# Nanobody mutations at a strand and helix site of an Lrp/AsnC ligand binding domain

A binder at this site had to satisfy two kinds of chemistry at once. A β-strand offered backbone hydrogen bonds and mostly polar side chains, while the helical surface beside it mixed aromatic and aliphatic groups with charged ones. The target was an Lrp/AsnC ligand binding domain-containing protein from Pseudomonadota, possibly one domain of a longer chain, and the binder was a 120-residue nanobody. All structures and outcomes described here were computed by a model, and none was tested experimentally.

Target sequence: LDLGDTVLVQVTLDSHSDNTLEKFGEMLASIPEVVEAHLVSGDYDYLLRVVVKDTRDYERLLREKLYKIKGIRHSQSSFVLRTLKKADLPLGV

Starting nanobody: DVQLVESGGGLVQAGGSLGLSCAASGTIDSIYSMGWYRQAPGKQREMVATSYSDGEIEYADSAKGRFTISRDNAKNTVYLQMNSLKPEDTAVYYCNYVARYSPYNMYDYWGQGTQVTVSS

Here is the predicted structure of the unmutated complex.
């Protein structure tokens, strides 16, 4: 049963100062559809995992929440078409 | 590779007019929309106007009747004509382009912003 879609979002910010990177992460905390946010090394700054109902719902999320955040220079959104492997091994339980 | 550059911002008295433009420095295939957002001090960024590639146009309630969005597809440029400006229109204005290569893959691009200041 498919109860929703996962979107992986690569975000590049206008500025790469430590303060700017931290504040972007804080702004994401008010967006419950963003279930993971990772500050990453490489060609972009954040990798987000976003959960929505479908593509139309993602467009709503962009307009209502993500596009309200100052400081994004570019972003790229890719829907997960299928999860081929997911490891969920609890440690020390 | 693609950069968006806004121009036309500045200081204007209440009741005045100002035209903004935004040009892309490269080719963007599959443009879905071109639009304008603004952020006033202490507020979240809000949509002002969006022009979709199918011809549909959306305005924020605060912009209806005063602002007009237009585009020149040959120049990859979007414009915002702002009339009857009010002090509450003071903000940094950002252009936004969205490219959609499929329903499942999108890019959005943002400009650096241009300051508009409306004095009373």
């Amino acid at each position: 049963l498919d109860l929703g879609d996962t979107v992986l979002v690569q975000v590049t910010l206008d500025s790469h100062s430590d303060n700017t990177l931290e504040k972007f992460g804080e702004m994401l905390a008010s967006i419950p559809e963003v279930v993971e946010a990772h500050l990453v090394s490489g060609d972009y700054d954040y990798l987000l995992r976003v959960v929505v109902k479908d593509t139309r719902d993602y467009e709503r999320l962009l307009r209502e929440k993500l596009y309200k955040i100052k400081g994004i220079r570019h972003s790229q959104s890719s829907f997960v078409l299928r999860t081929l492997k997911k490891a969920d091994l609890p440690l020390g339980v | 590779d693609v950069q968006l550059v806004e121009s036309g911002g500045g200081l204007v008295q209440a009741g005045g007019s100002l035209g903004l433009s935004c040009a892309a420095s490269g080719t963007i295939d599959s443009i879905y929309s071109m639009g304008w957002y603004r952020q006033a001090p202490g507020k979240q960024r809000e949509m002002v106007a969006t022009s979709y590639s199918d011809g549909e146009i959306e305005y924020a309630d605060s912009a209806k009747g005063r602002f007009t969005i237009s585009r020149d597809n040959a120049k990859n440029t979007v414009y915002l004509q702002m009339n009857s400006l009010k002090p509450e229109d003071t903000a940094v204005y950002y252009c936004n382009y969205v490219a959609r290569y499929s329903p499942y893959n999108m890019y959005d691009y943002w400009g650096q912003g241009t300051q508009v200041t409306v004095s009373s």

Numbering runs sequentially along each chain and follows no antibody scheme. In the starting model, nanobody CDR3 residues Y104, M106 and D108, together with framework W110, paired backbone to backbone with target F79, S77, S75 and R73, respectively. Nanobody R100 formed a salt bridge with target E59, and framework Y37, Q39, Q44 and R45 met the target between Y67 and K70.

Each variant was made from the best design so far, the incumbent, and compared with it. All mutations were in the nanobody.

## P103W and D108L

The CDR3 mutations P103W and D108L together caused a large predicted loss. P103 had only grazed target T55 and F79, whereas D108 had rested against Y67 and hydrogen bonded to both Y67 and S75. The model could not place the variant reliably, so no new contacts could be read and neither mutation could be singled out. The starting design remained the incumbent.

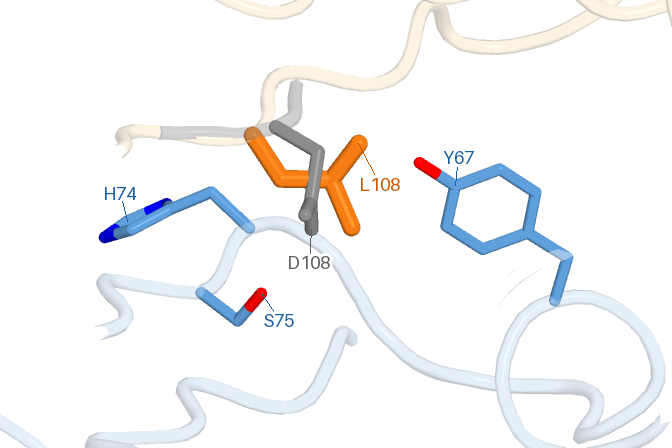
D108L is shown near target Y67, H74 and S75, with the old side chain in gray, the new one in orange and target residues in blue. Throughout, dashed lines are the polar contacts of just the one model drawn; only those that persist from model to model count as bonds in the text.

## M106Y and Y107D

With M106Y and Y107D in CDR3, predicted binding was stronger. M106 had leaned on target L62. Y106 kept the backbone pairing with S77, lay against Y58, E59, L62 and S77, and hydrogen bonded to E59. D107 traded the old tyrosine's hydrogen bond with target Q76 for one with H74, while still touching Q76. Broader coverage by the ring and a carboxylate suited to histidine were both plausible contributors. The two mutations were carried forward together.

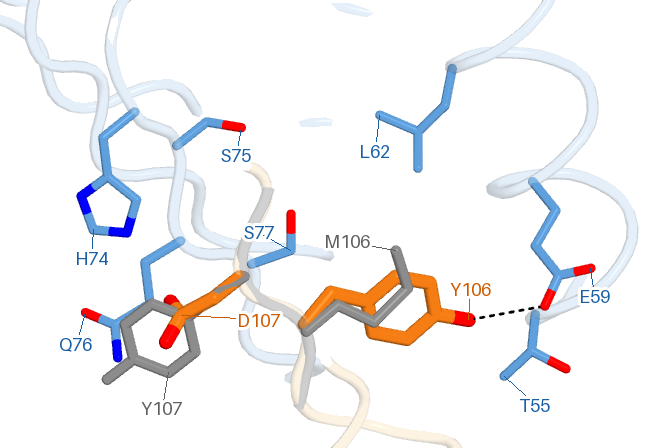
M106Y and Y107D appear with target T55, E59, L62, H74, S75, Q76 and S77.

## R100Y

The R100Y variant underperformed in silico by a wide margin. The CDR3 arginine's salt bridge with target E59 gave way to a glancing tyrosine contact, and nanobody D108 lost its hydrogen bond to target Y67. Because this mutation stood alone, it suggested that the acidic E59 needed a positively charged partner. R100 was retained.

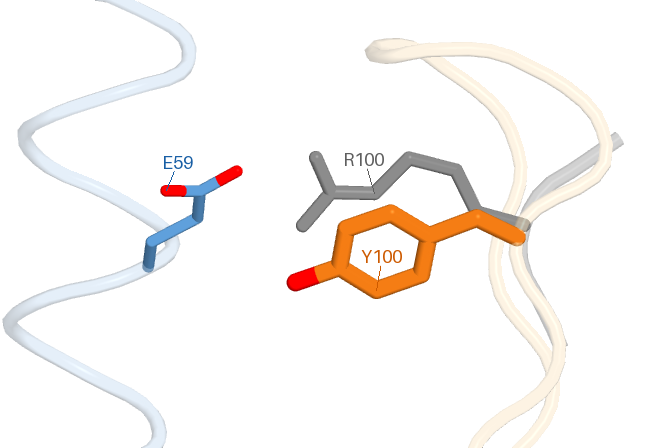
R100Y is shown beside target E59.

## R100Q and Y104F

Combining R100Q and Y104F in CDR3 made predicted binding much weaker. F104 reproduced the tyrosine's contacts with target T55, F79 and L81, including the backbone pairing, but neutral Q100 only brushed E59. Elsewhere, nanobody V98 settled against target Y67 and nanobody Q44 left K68. The missing salt bridge was the likelier cause, although Y104F was not tested alone. Neither mutation was kept.

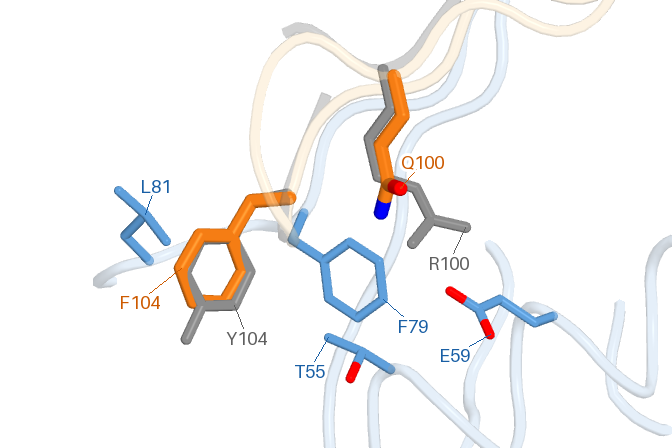
Y104F and R100Q are drawn with target T55, E59, F79 and L81.

## Y104V and Y109F

A large predicted loss followed the CDR3 mutations Y104V and Y109F. Y104 had covered target T55, F79 and L81, and Y109 had lain against H74. Valine removed a ring at the first position and phenylalanine a hydroxyl at the second, but the variant had no dependable binding geometry from which to judge either change. The incumbent stood.

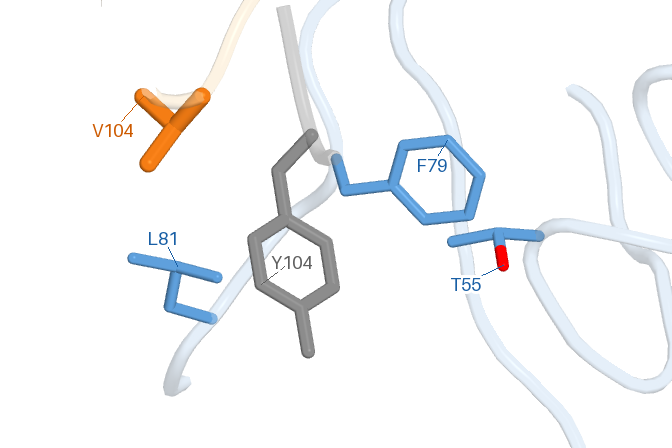
Y104V is laid onto the earlier design's pose, near target T55, F79 and L81.

## P103H and Y109T

The variant carrying P103H and Y109T was far less likely to bind, by the model. It adopted a different pose in which neither CDR3 residue held a consistent target contact. The light touch of P103 on target T55 and F79 was gone, as was the contact of Y109 with H74. Losing either the proline's rigidity or the tyrosine's ring could have unsettled the loop. Both mutations were discarded.

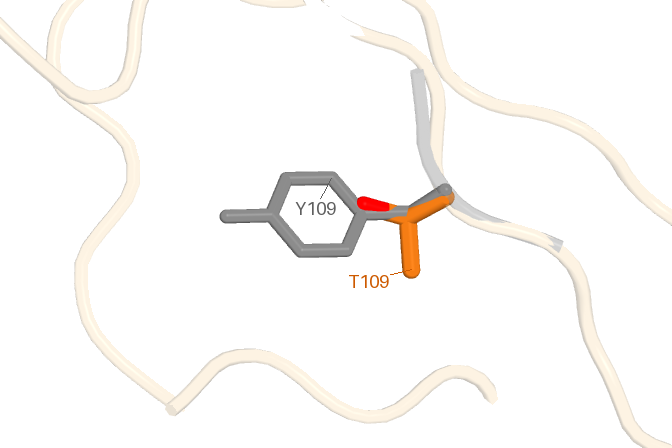
Y109T is shown with the old binder laid onto the new pose and no target residue close enough to draw.

## Y109Q

On its own, Y109Q weakened predicted binding greatly. The tyrosine had rested on target H74, and with glutamine the model found no convincing arrangement of the complex. A flexible amide apparently could not replace a flat ring beside the histidine, although the tyrosine might also have supported the shape of CDR3. Y109 stayed.

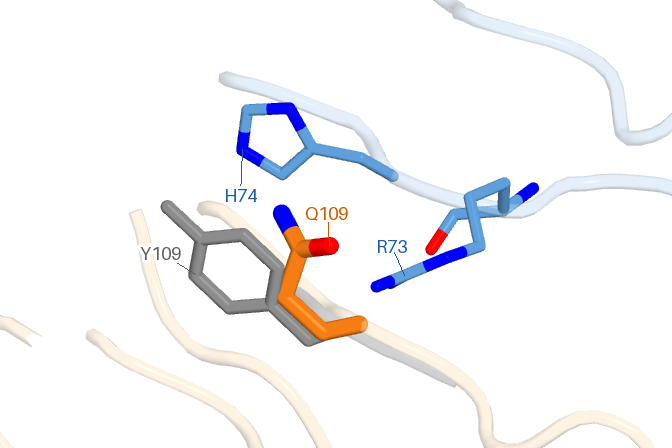
Y109Q is overlaid on the earlier design's pose, with target R73 and H74.

## P103S and Y106Q

P103S with Y106Q underperformed heavily in silico. These CDR3 mutations removed a proline at the margin of target T55 and F79 and a ring that had spanned Y58, E59, L62 and S77. The placement of the variant was too uncertain to interpret. Loss of the broad aromatic contact was a reasonable explanation, but a more flexible loop was another. The incumbent was unchanged.

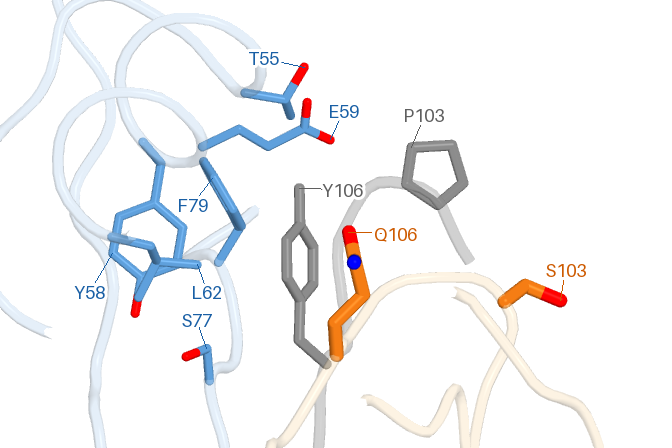
Y106Q and P103S are laid onto the earlier design's pose, among target T55, Y58, E59, L62, S77 and F79.

## R100M and Y104E

Predicted binding fell sharply with R100M and Y104E in CDR3. Methionine lacked the charge that had paired with target E59, and glutamate put a carboxylate where a ring had met T55 and the nonpolar F79 and L81. Either mismatch might have sufficed, and no trustworthy pose emerged to distinguish them. The variant was dropped.

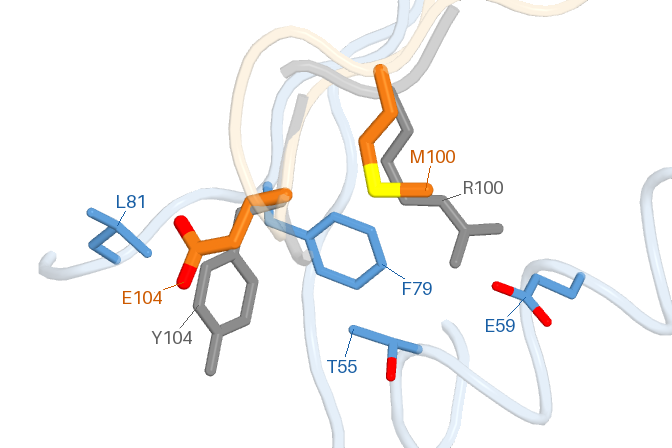
Y104E and R100M are superposed on the earlier design's pose, with target T55, E59, F79 and L81.

## Y32D and V98F

Y32D in CDR1 and V98F in CDR3 produced a predicted gain. Position 32 had no persistent target contact before or after. V98 had skimmed target Y67, and F98 reached L62 as well, though both contacts were faint. Meanwhile, nanobody Y106 lost its contact with L62, and D108 lost a hydrogen bond to target S75. The contacts did not explain the gain, and neither mutation was isolated. Both entered the incumbent.

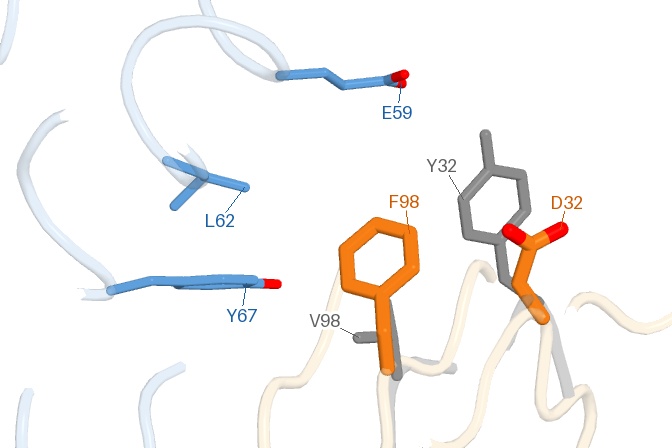
V98F and Y32D are shown with target E59, L62 and Y67.

## D108I

D108I left predicted binding essentially unchanged. The CDR3 isoleucine gave up the aspartate's hydrogen bond to target Y67, but stayed against that ring, added contact with L62 and preserved the backbone pairing with S75. Nonpolar contact may have offset the lost polar one. The carboxylate was thus dispensable in this background, which cautioned against blaming its removal for the earlier P103W and D108L result. The incumbent kept D108.

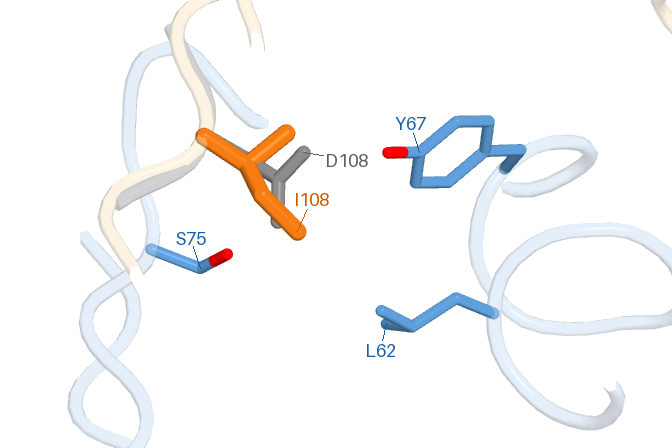
D108I is drawn next to target L62, Y67 and S75.

## D107F

The single CDR3 mutation D107F brought a large predicted loss. D107 had hydrogen bonded to target H74 and touched both H74 and Q76, whereas F107 touched only Q76. Nanobody D108 regained a hydrogen bond to target S75, which evidently did not compensate. This polar face of the strand seemed to favor a short hydrogen bond acceptor over a hydrophobic ring, and D107 was retained.

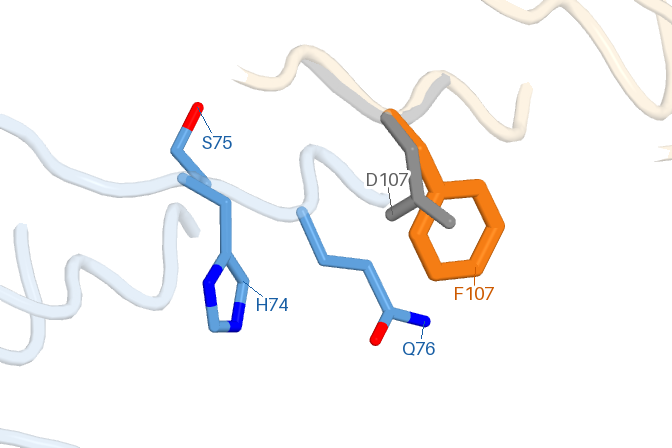
D107F appears beside target H74, S75 and Q76.

## R100Y and D107Y

With R100Y and D107Y in CDR3, the nanobody was much less likely to bind, by the model. Y100 made no lasting target contact, and Y107 touched Q76 without engaging H74. The salt bridge was gone, and nanobody D32 now lay near the like charge of target E59. Nanobody Q44, Y104 and Y106 lost contact with target K68, T55 and Y58, respectively, while F98 gained contact with L62 and D108 bonded to the S75 backbone. The result agreed with the single mutations at both positions, and the variant was set aside.

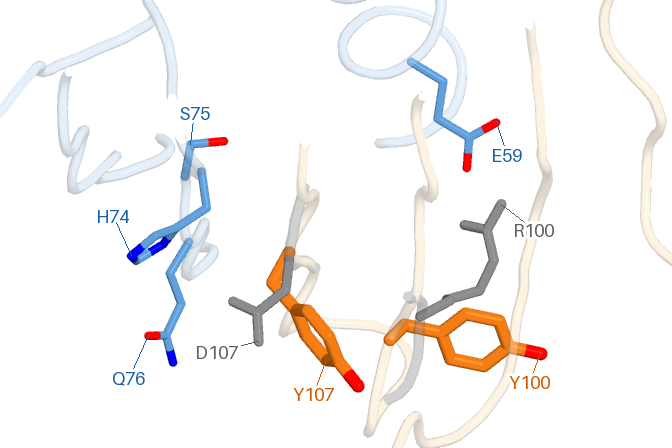
D107Y and R100Y are shown with target E59, H74, S75 and Q76.

## N96G

The N96G variant outperformed the incumbent in silico. N96, at the base of CDR3, had been in marginal contact with target Y67, and glycine made no stable contact at all. The new interactions arose elsewhere: nanobody F98 settled onto Y67, R100 hydrogen bonded to it, and Y106 regained target L62. Removing the side chain may have freed space or backbone movement for the loop to seat more closely. N96G was carried forward.

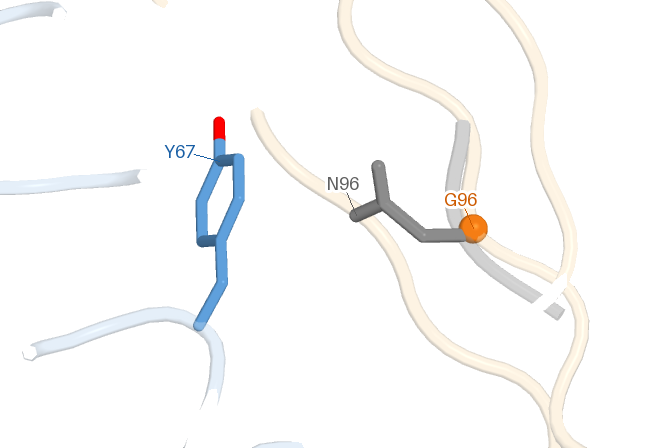
N96G is shown near target Y67.

## Y106F

Y106F gave neither a clear predicted gain nor a loss. The CDR3 phenylalanine matched the tyrosine's contacts with target Y58, E59, L62, S77 and F79 and kept the backbone pairing. The earlier hydrogen bond from Y106 to E59 was already absent in this incumbent, so the ring appeared to be the useful part of the side chain. Y106 remained.

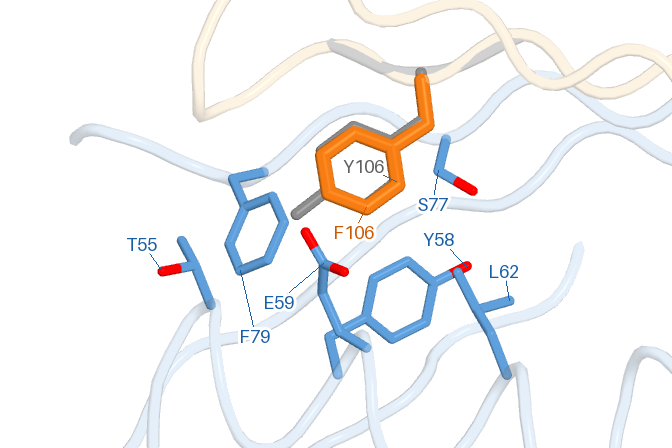
Y106F is drawn among target T55, Y58, E59, L62, S77 and F79.

## Y109R

Predicted binding was far weaker with Y109R. The pose shifted, and the CDR3 arginine merely grazed target Y67 where the tyrosine had lain against H74. Nanobody R45 lost its hydrogen bonds to the backbone of target Y67 and I69, and F98 moved from Y67 to L62. As with glutamine, a flexible polar side chain seemed unable to hold the arrangement that the ring supported. The mutation was rejected.

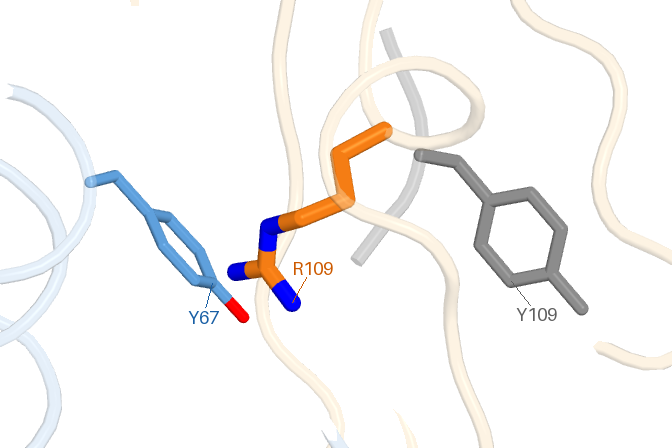
Y109R is shown near target Y67, with the old binder laid onto the new pose.

## P103H and Y106N

The CDR3 pair P103H and Y106N markedly underperformed in silico. In a shifted pose, both new residues only brushed target Y67. Position 106 lost its broad contact surface and its backbone pairing with S77, position 103 left T55 and F79, and framework Q112 lost contact with target R73. The result fitted a need for a large nonpolar surface at 106, but the proline's removal confounded that reading. Neither mutation was adopted.

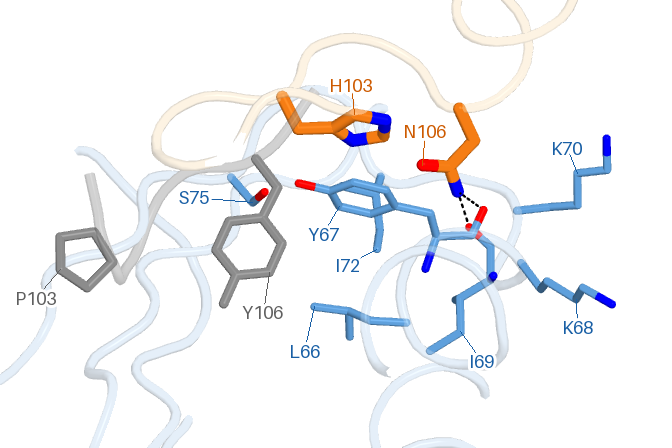
Y106N and P103H appear with target L66, Y67, K68, I69, K70, I72 and S75, with the old binder laid onto the new pose.

## F98I and P103I

F98I and P103I in CDR3 led to a predicted loss. I98 still lay against target Y67, and I103 skimmed T55 and F79 as the proline had. Nanobody D1 gained a salt bridge with target R73, while Q112 lost contact with it. These modest changes did not clearly account for the outcome, which might have reflected a poorer fit at 98 or a looser loop. The incumbent held.

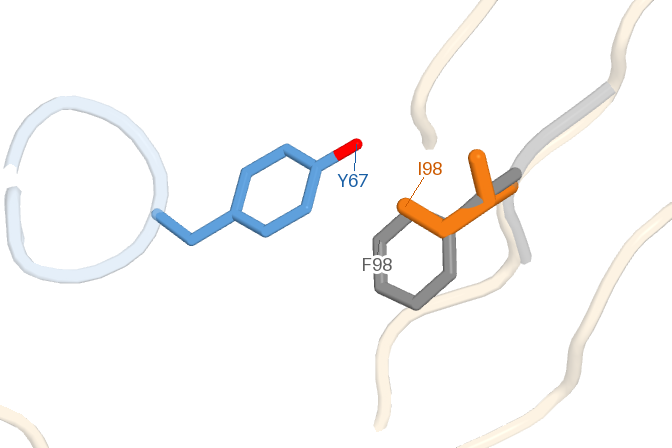
F98I is shown beside target Y67.

## F98A and Y109N

Introducing F98A and Y109N made predicted binding much weaker. The mutations removed two CDR3 rings, which had rested on target Y67 and H74, and the model could not settle on a bound structure. The outcome matched the other replacements of Y109, so the cost of F98A itself remained unknown. The variant was not kept.

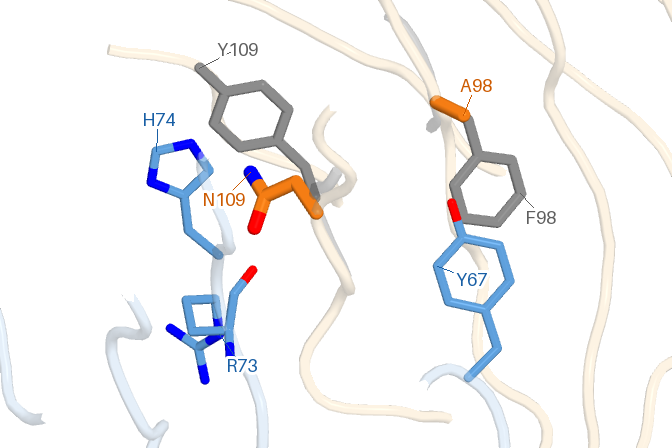
F98A and Y109N are laid onto the earlier design's pose, with target Y67, R73 and H74.

## The resulting design

The best design overall was the N96G variant, which carried Y32D, N96G, V98F, M106Y and Y107D. Its predicted binding was far stronger than that of the starting nanobody, and its interface was modelled with confidence.

Final nanobody: DVQLVESGGGLVQAGGSLGLSCAASGTIDSIDSMGWYRQAPGKQREMVATSYSDGEIEYADSAKGRFTISRDNAKNTVYLQMNSLKPEDTAVYYCGYFARYSPYNYDDYWGQGTQVTVSS

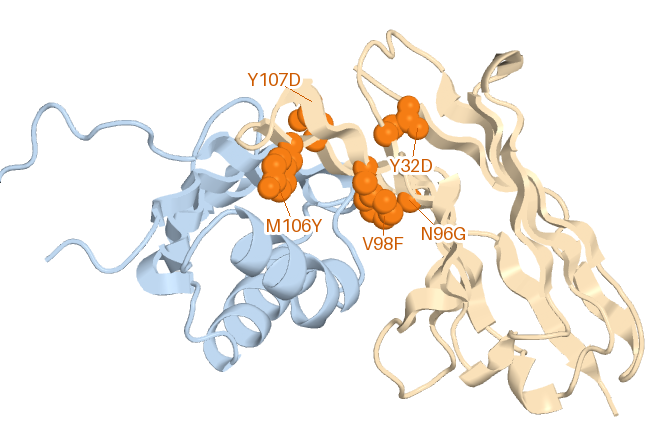
The whole final complex is shown with the target in pale blue, the binder in pale orange and the side chains that differ from the start as orange spheres.

## What the predictions favored at this site

The predictions favored a nanobody that paired its backbone at 104, 106, 108 and 110 with the target strand from R73 to F79. Toward the helical surface, they favored arginine at 100 opposite target E59 and an aromatic ring at 106, where tyrosine and phenylalanine served equally. Y104 covered target T55, F79 and L81, although it was never mutated alone. On the polar side of the strand, aspartate at 107 and tyrosine at 109 were preferred beside target H74.

Target Y67 was surrounded by nanobody Y37, R45, F98, R100, D108 and W110. Here glycine at 96 was favored over asparagine, apparently by letting neighboring residues fit better, and position 108 accepted aspartate or isoleucine. D32 and F98 were favored only as a pair.

The changes to avoid, by the model, were removing the positive charge at 100, placing a bulky ring at 107 and substituting a flexible polar side chain at 109. Polar amides at 106 and all replacements of P103 also accompanied predicted losses, but always alongside another mutation, so those cautions were less certain.